# Designing a minibinder against an HTH arsR-type protein

The target is an HTH arsR-type domain-containing protein from Candidatus Solincola.

Target sequence: MIGNPCGVNEGTDTECPGDRLLHLPDIDEQALAAAADTHKALSDETRLKILAYLQGGELCVCEIVEALGKPQSTVSHHLFLLQNAGLIRSRKQGRWIMYSINDEVFDQRSVFLGGAVS

Starting binder: PSEEAMDKIFKKMMGFMPPPDDDPEFKEDRKEAYKIMLLIEDGDFDKAIELLEKSKLPEAYKKYHEKNGEYEKMLGADENMAEAIELIKELQ

This is the structural model for those sequences.
Amino acid sequence: MIGNPCGVNEGTDTECPGDRLLHLPDIDEQALAAAADTHKALSDETRLKILAYLQGGELCVCEIVEALGKPQSTVSHHLFLLQNAGLIRSRKQGRWIMYSINDEVFDQRSVFLGGAVS
Amino acid sequence: PSEEAMDKIFKKMMGFMPPPDDDPEFKEDRKEAYKIMLLIEDGDFDKAIELLEKSKLPEAYKKYHEKNGEYEKMLGADENMAEAIELIKELQ
């Protein structure tokens, strides 16, 4: 019995089944850090509201401002964070900037661990 | 901090952070701006100020707008960062 002291036996290392450390997945630390940053962008009620609104289709900044009832600079701050996290995209339509959900991120479990586990 | 105080800070920061886009030249600058904005949201103001004071975000912002022919937006970037730092200090 080697290596892992998880048992309740007095003073013994452990009676753990097998050596579970040999079966741990490899971790890409850079991908893990990126996933943590993405989750920080999601960890805000206002940003979750923005994402919920965008599930219904593209919106411009003024429509998002109207829906939230918050100052435009505050909304622009949230959009900056969401866009840098890759959760939304923008495009120009005439003089308007339209925002939409980045379906590629949400479709591939990227939001959970971002491929950090292999 | 009040929503009004945070809004003032974010307004100044939009005047010296490169806009989010796909231009790889500014990728690291955008990562730095993102980190700083999250620190401000979390109330870690000492660290946010430290990173801002070491940053070259106003220079990256001016370079971005010069590259895109938006010369009028280059004005005031250094002042906007200095003002943002002072506003953050007022929250402490």

All structures and effects on binding here are computed rather than measured, so they may be mistaken.

## Step 1: M14Q/E41Q

Problem: Binder M14, in helix 1, grazes target S76 and H77. Binder E41, in helix 2, lies near target D44, salt-bridges to R47, and both packs against and hydrogen-bonds to H77. What does M14Q/E41Q do?

Solution: It ranks far worse, so the starting binder remains the working design. Q14 makes only glancing contact, while Q41 hydrogen-bonds to target R47 and the K40 backbone. Losing the salt bridge is a likely cost, though neither mutation is isolated.

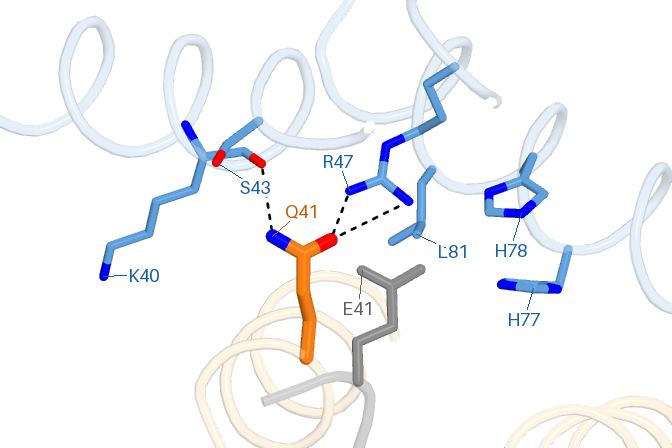
E41Q with target K40, R47 and H77, showing the old side chain in gray, the new in orange and target residues in blue. Each close-up shows one of several predicted models, with close polar atoms joined by dashes; a bond that most other predictions lack is treated as absent in the text.

## Step 2: L38T

Problem: In binder helix 2, L38 rests against target K40 and L81. How does the smaller, more polar L38T fare?

Solution: The modelled interface deteriorates. T38 hardly reaches either residue, and a new salt bridge from binder D42 to target K40 apparently cannot replace leucine's packing.

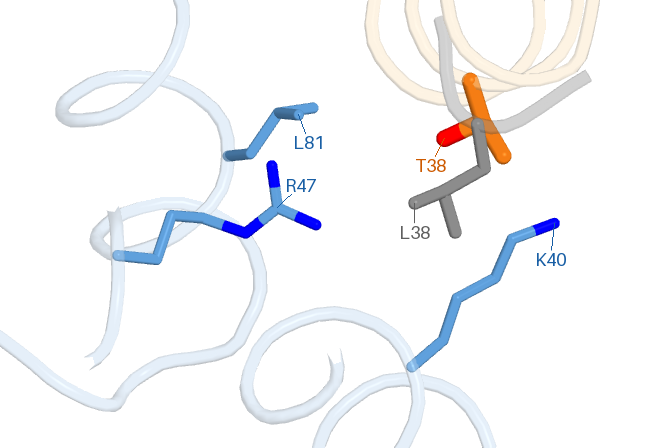
L38T with target K40, R47 and L81.

## Step 3: F10Q/R30K

Problem: Binder F10, in helix 1, lies against target H77, and binder R30, in helix 2, brushes target N84. What follows from F10Q/R30K?

Solution: The pair ranks worse. Both new residues keep those contacts, but binder D7 loses its hydrogen bond to the target T74 backbone and binder M17 leaves target F80. An aromatic ring may seat helix 1 better, although R30K could also contribute.

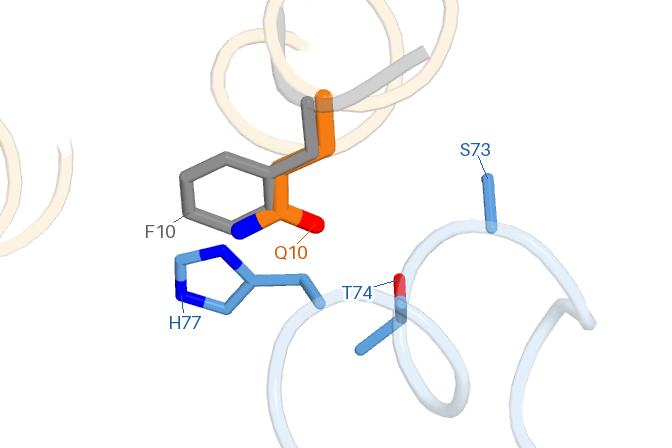
F10Q with target S73, T74 and H77.

## Step 4: D7N/E41L

Problem: In binder helix 1, D7 touches target P71 and hydrogen-bonds to S73 and T74, while binder E41 pairs with target R47. What if D7N/E41L neutralizes both?

Solution: The design ranks far worse. No reliable pose emerges, so new contacts are unknown. Leucine can form neither a salt bridge nor side-chain hydrogen bonds, which may be part of the cause.

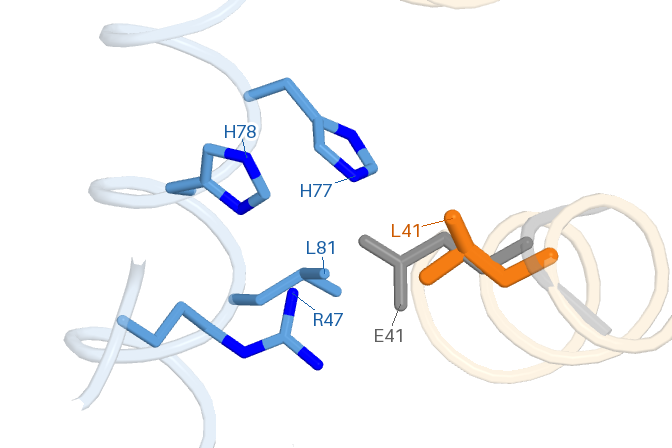
E41L laid onto the earlier design's pose, with target R47, H77 and L81.

## Step 5: D7F/E41Q

Problem: Binder D7 hydrogen-bonds to target S73 and T74, and binder E41 engages target R47 and H77. How does D7F/E41Q compare?

Solution: It ranks far worse, and its placement on the target is uncertain. Plausibly a bulky ring suits the two hydroxyl groups poorly, while glutamine lacks the charge to attract arginine.

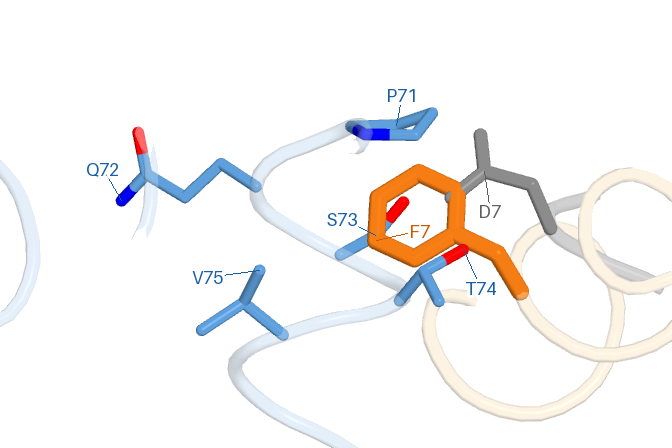
D7F laid onto the earlier design's pose, with target P71, S73 and T74.

## Step 6: K11R/E41R

Problem: Binder K11, in helix 1, leans on target S73, and binder E41 pairs with target R47. What does K11R/E41R bring?

Solution: A far worse ranking results, with no dependable pose. K11R preserves charge, whereas E41R puts a positive group by target R47, so repulsion there is the likelier cause.

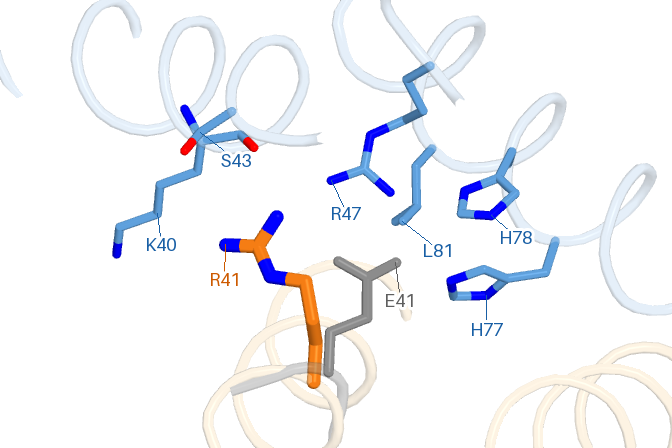
E41R laid onto the earlier design's pose, with target K40, R47 and H77.

## Step 7: L38G

Problem: L38G removes the binder side chain that meets target K40 and L81. How does the interface respond?

Solution: The modelled interface deteriorates sharply. G38 only skims target K40, and binder Y34 loses contact with target D37, although binder D42 pairs with target K40. The larger penalty than with threonine may reflect more lost packing and glycine's tendency to loosen helices.

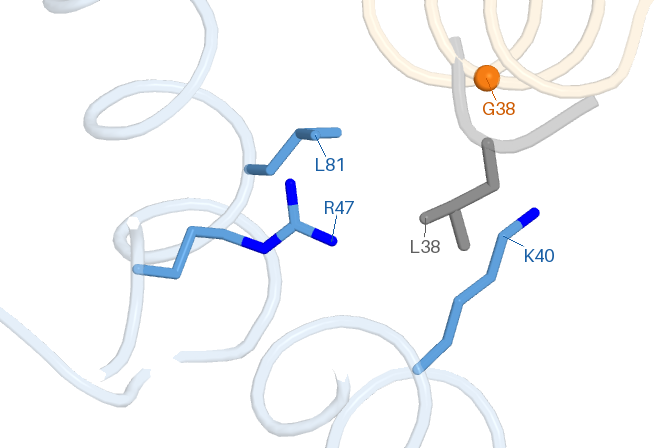
L38G with target K40, R47 and L81.

## Step 8: P20F

Problem: P20, in a binder loop, sits against target F80 and Q83. What is the effect of P20F?

Solution: It ranks better and becomes the working design. F20 keeps both contacts and also reaches target N84, suggesting that the larger side chain covers more of this target helix.

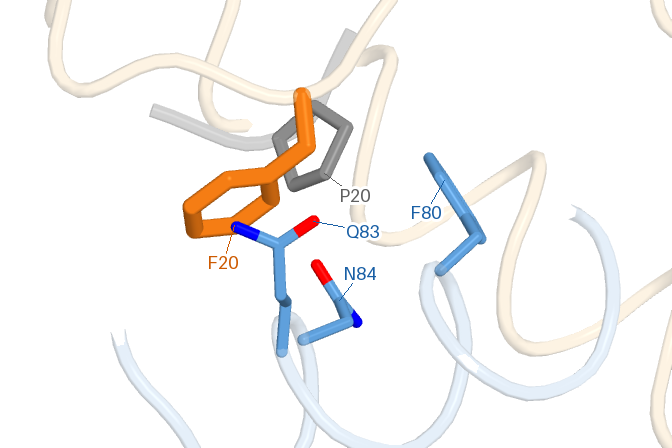
P20F with target F80, Q83 and N84.

## Step 9: F20K/A33M

Problem: Binder F20 covers target F80, Q83 and N84, and binder A33, in helix 2, also meets F80. Where does F20K/A33M rank?

Solution: It ranks about level with the working design and is not kept. K20 merely brushes target S76, Q83, S90 and Y99, while M33 contacts target F80. Methionine might offset the lost ring, but the two effects cannot be separated.

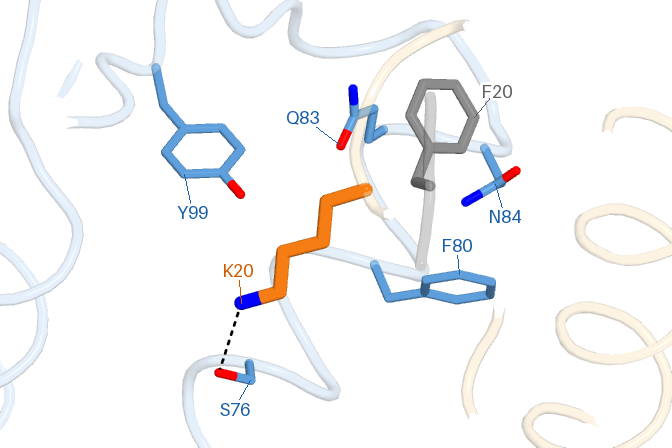
F20K with target S76, F80, Q83, N84 and Y99.

## Step 10: E3N

Problem: Early in binder helix 1, E3 forms a salt bridge with target K70. What happens with the neutral E3N?

Solution: This mutation ranks worse. N3 has no lasting target contact, and the missing charge pair seems to outweigh new contacts from binder L38 and D42 to target D37 and K40, respectively.

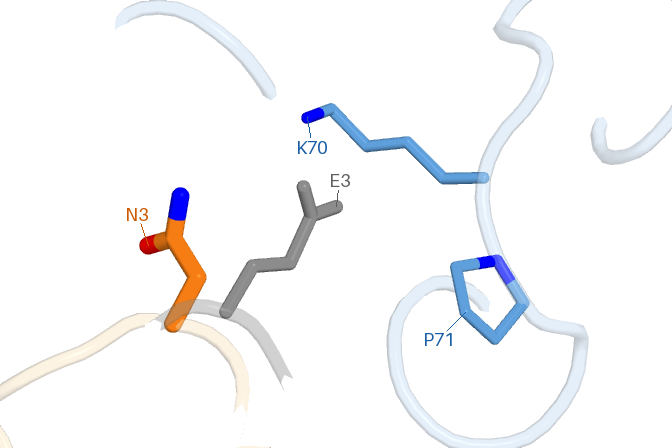
E3N with target K70 and P71.

## Step 11: E3Y/E41N

Problem: Binder E3 and E41 pair with target K70 and R47, respectively. How does E3Y/E41N fare?

Solution: It ranks far worse, and the binder cannot be placed with confidence. Removing both charges probably costs both salt bridges.

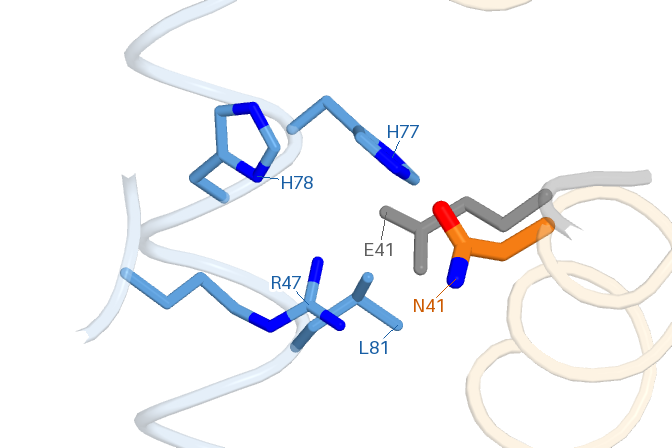
E41N with target R47, H77, H78 and L81.

## Step 12: M14Q/E41N

Problem: In the working design, M14 rests on target S76, and E41 engages target R47 and H77. What does M14Q/E41N change?

Solution: The modelled interface deteriorates greatly. Q14 scarcely meets target S73 and S76, while N41 hydrogen-bonds to target R47 and touches L81. Binder D7, M17 and M37 also lose some contact. A neutral hydrogen bond seems a poor substitute for the salt bridge, though M14Q may share the blame.

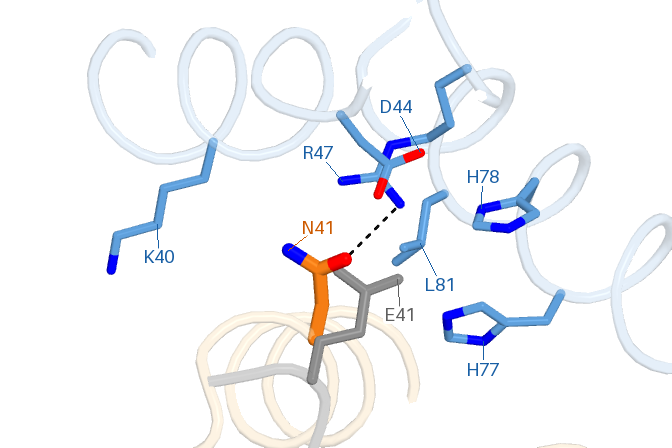
E41N with target D44, R47, H77 and L81.

## Step 13: E41S

Problem: E41S alone replaces the binder's partner for target R47 and H77 with a short polar residue. What is the result?

Solution: The design ranks far worse and has no trustworthy pose. This step isolates position 41, and suggests that glutamate's charge and reach matter despite the like charge of nearby target D44.

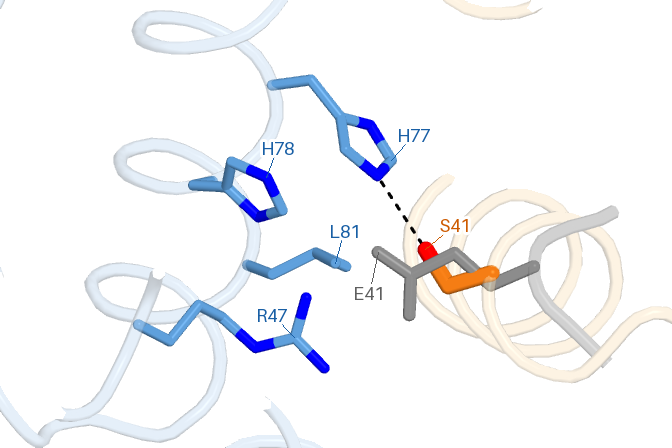
E41S with target R47, H77, H78 and L81.

## Step 14: E3K

Problem: Binder E3 pairs with target K70. What does reversing its charge with E3K do?

Solution: The modelled interface deteriorates. K3 sits close to target K70, presumably trading attraction for repulsion, even as binder D42 gains a salt bridge to target K40.

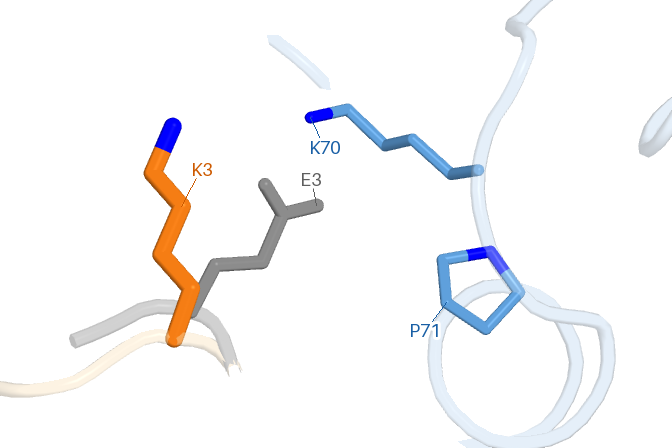
E3K with target K70 and P71.

## Step 15: E3D

Problem: E3D shortens the binder acid that pairs with target K70. How does it compare?

Solution: The ranking is essentially unchanged, and the working design keeps E3. D3 holds the salt bridge and touches target T74. Binder D7 shifts its contacts from target P71 toward S73, T74 and H77, while binder K11 and A33 lose their packing. Charge appears to matter more than length at position 3.

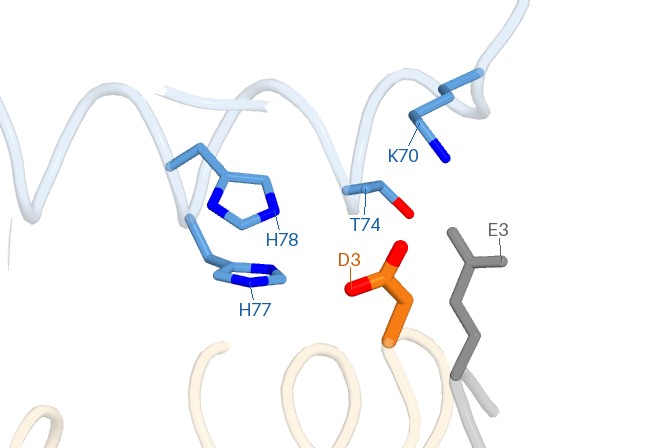
E3D with target K70, T74 and H77, the old binder laid onto the new pose.

## Step 16: A33G

Problem: The methyl group of binder A33 lies against target F80. What follows from A33G?

Solution: It ranks worse. G33 makes no consistent target contact, so the likely costs are lost nonpolar packing and a more flexible helix.

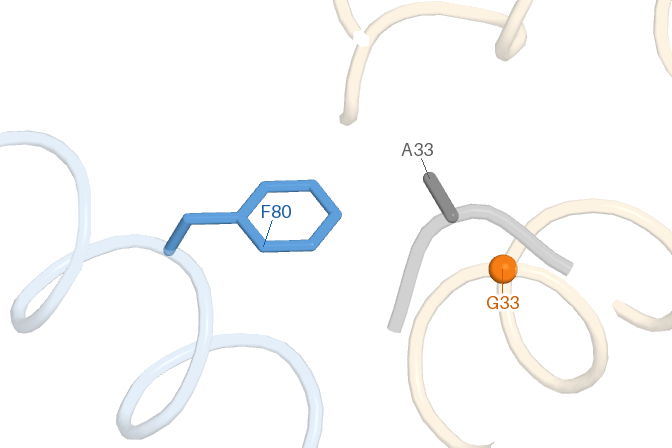
A33G with target F80.

## Step 17: F10Y/Y34F

Problem: Binder F10 contacts target H77. Binder Y34, in helix 2, lies against target D37, L81, N84 and A85 and hydrogen-bonds to the D37 backbone. What does F10Y/Y34F do?

Solution: The modelled interface improves, and both mutations are kept. Y10 now touches target T74 as well as H77. F34 retains its packing without the hydrogen bond, while binder M37 loses contact with target L81. The gain could come from broader contact at 10, a less polar ring at 34, or both.

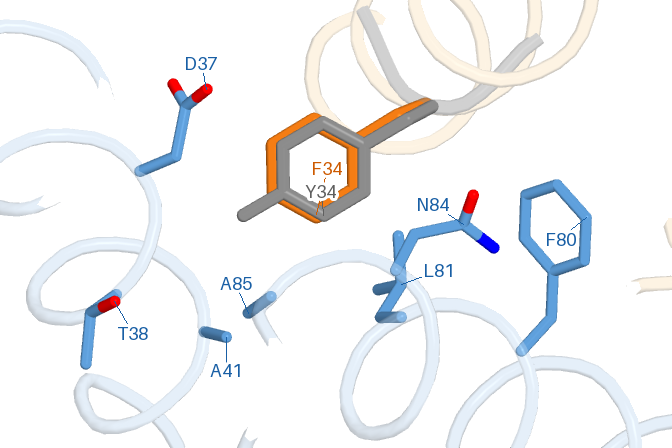
Y34F with target D37, L81, N84 and A85.

## What this target wants from a binder

The best design carries F10Y/P20F/Y34F. It ranks far better than the start, and its interface is predicted with confidence.

Final sequence: PSEEAMDKIYKKMMGFMPPFDDDPEFKEDRKEAFKIMLLIEDGDFDKAIELLEKSKLPEAYKKYHEKNGEYEKMLGADENMAEAIELIKELQ

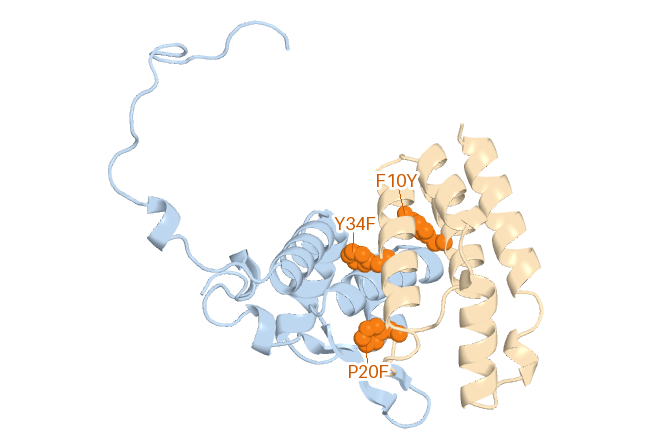
The final complex, with the target pale blue, the binder pale orange and side chains that differ from the start as orange spheres.

Above all, the predictions favor glutamate at binder position 41, facing target R47 and H77: every design lacking it ranks far worse. They also favor an acid of either length at position 3, opposite target K70. Binder D7 hydrogen-bonds to target T74, but it is only ever mutated alongside E41, so its own importance is uncertain.

Packing around target H77, F80, L81 and N84 carries much of the remaining modelled interface. On the binder, the predictions favor leucine at 38, phenylalanine over proline at 20, at least a methyl group at 33, and Y10 with F34 as a pair. Binder M14, M17 and M37 add contact but are not tested individually.

The changes to avoid, by these predictions, are neutralizing or reversing the charge at 3 or 41, shrinking the side chain at 38, and putting glycine on the contact face of helix 2.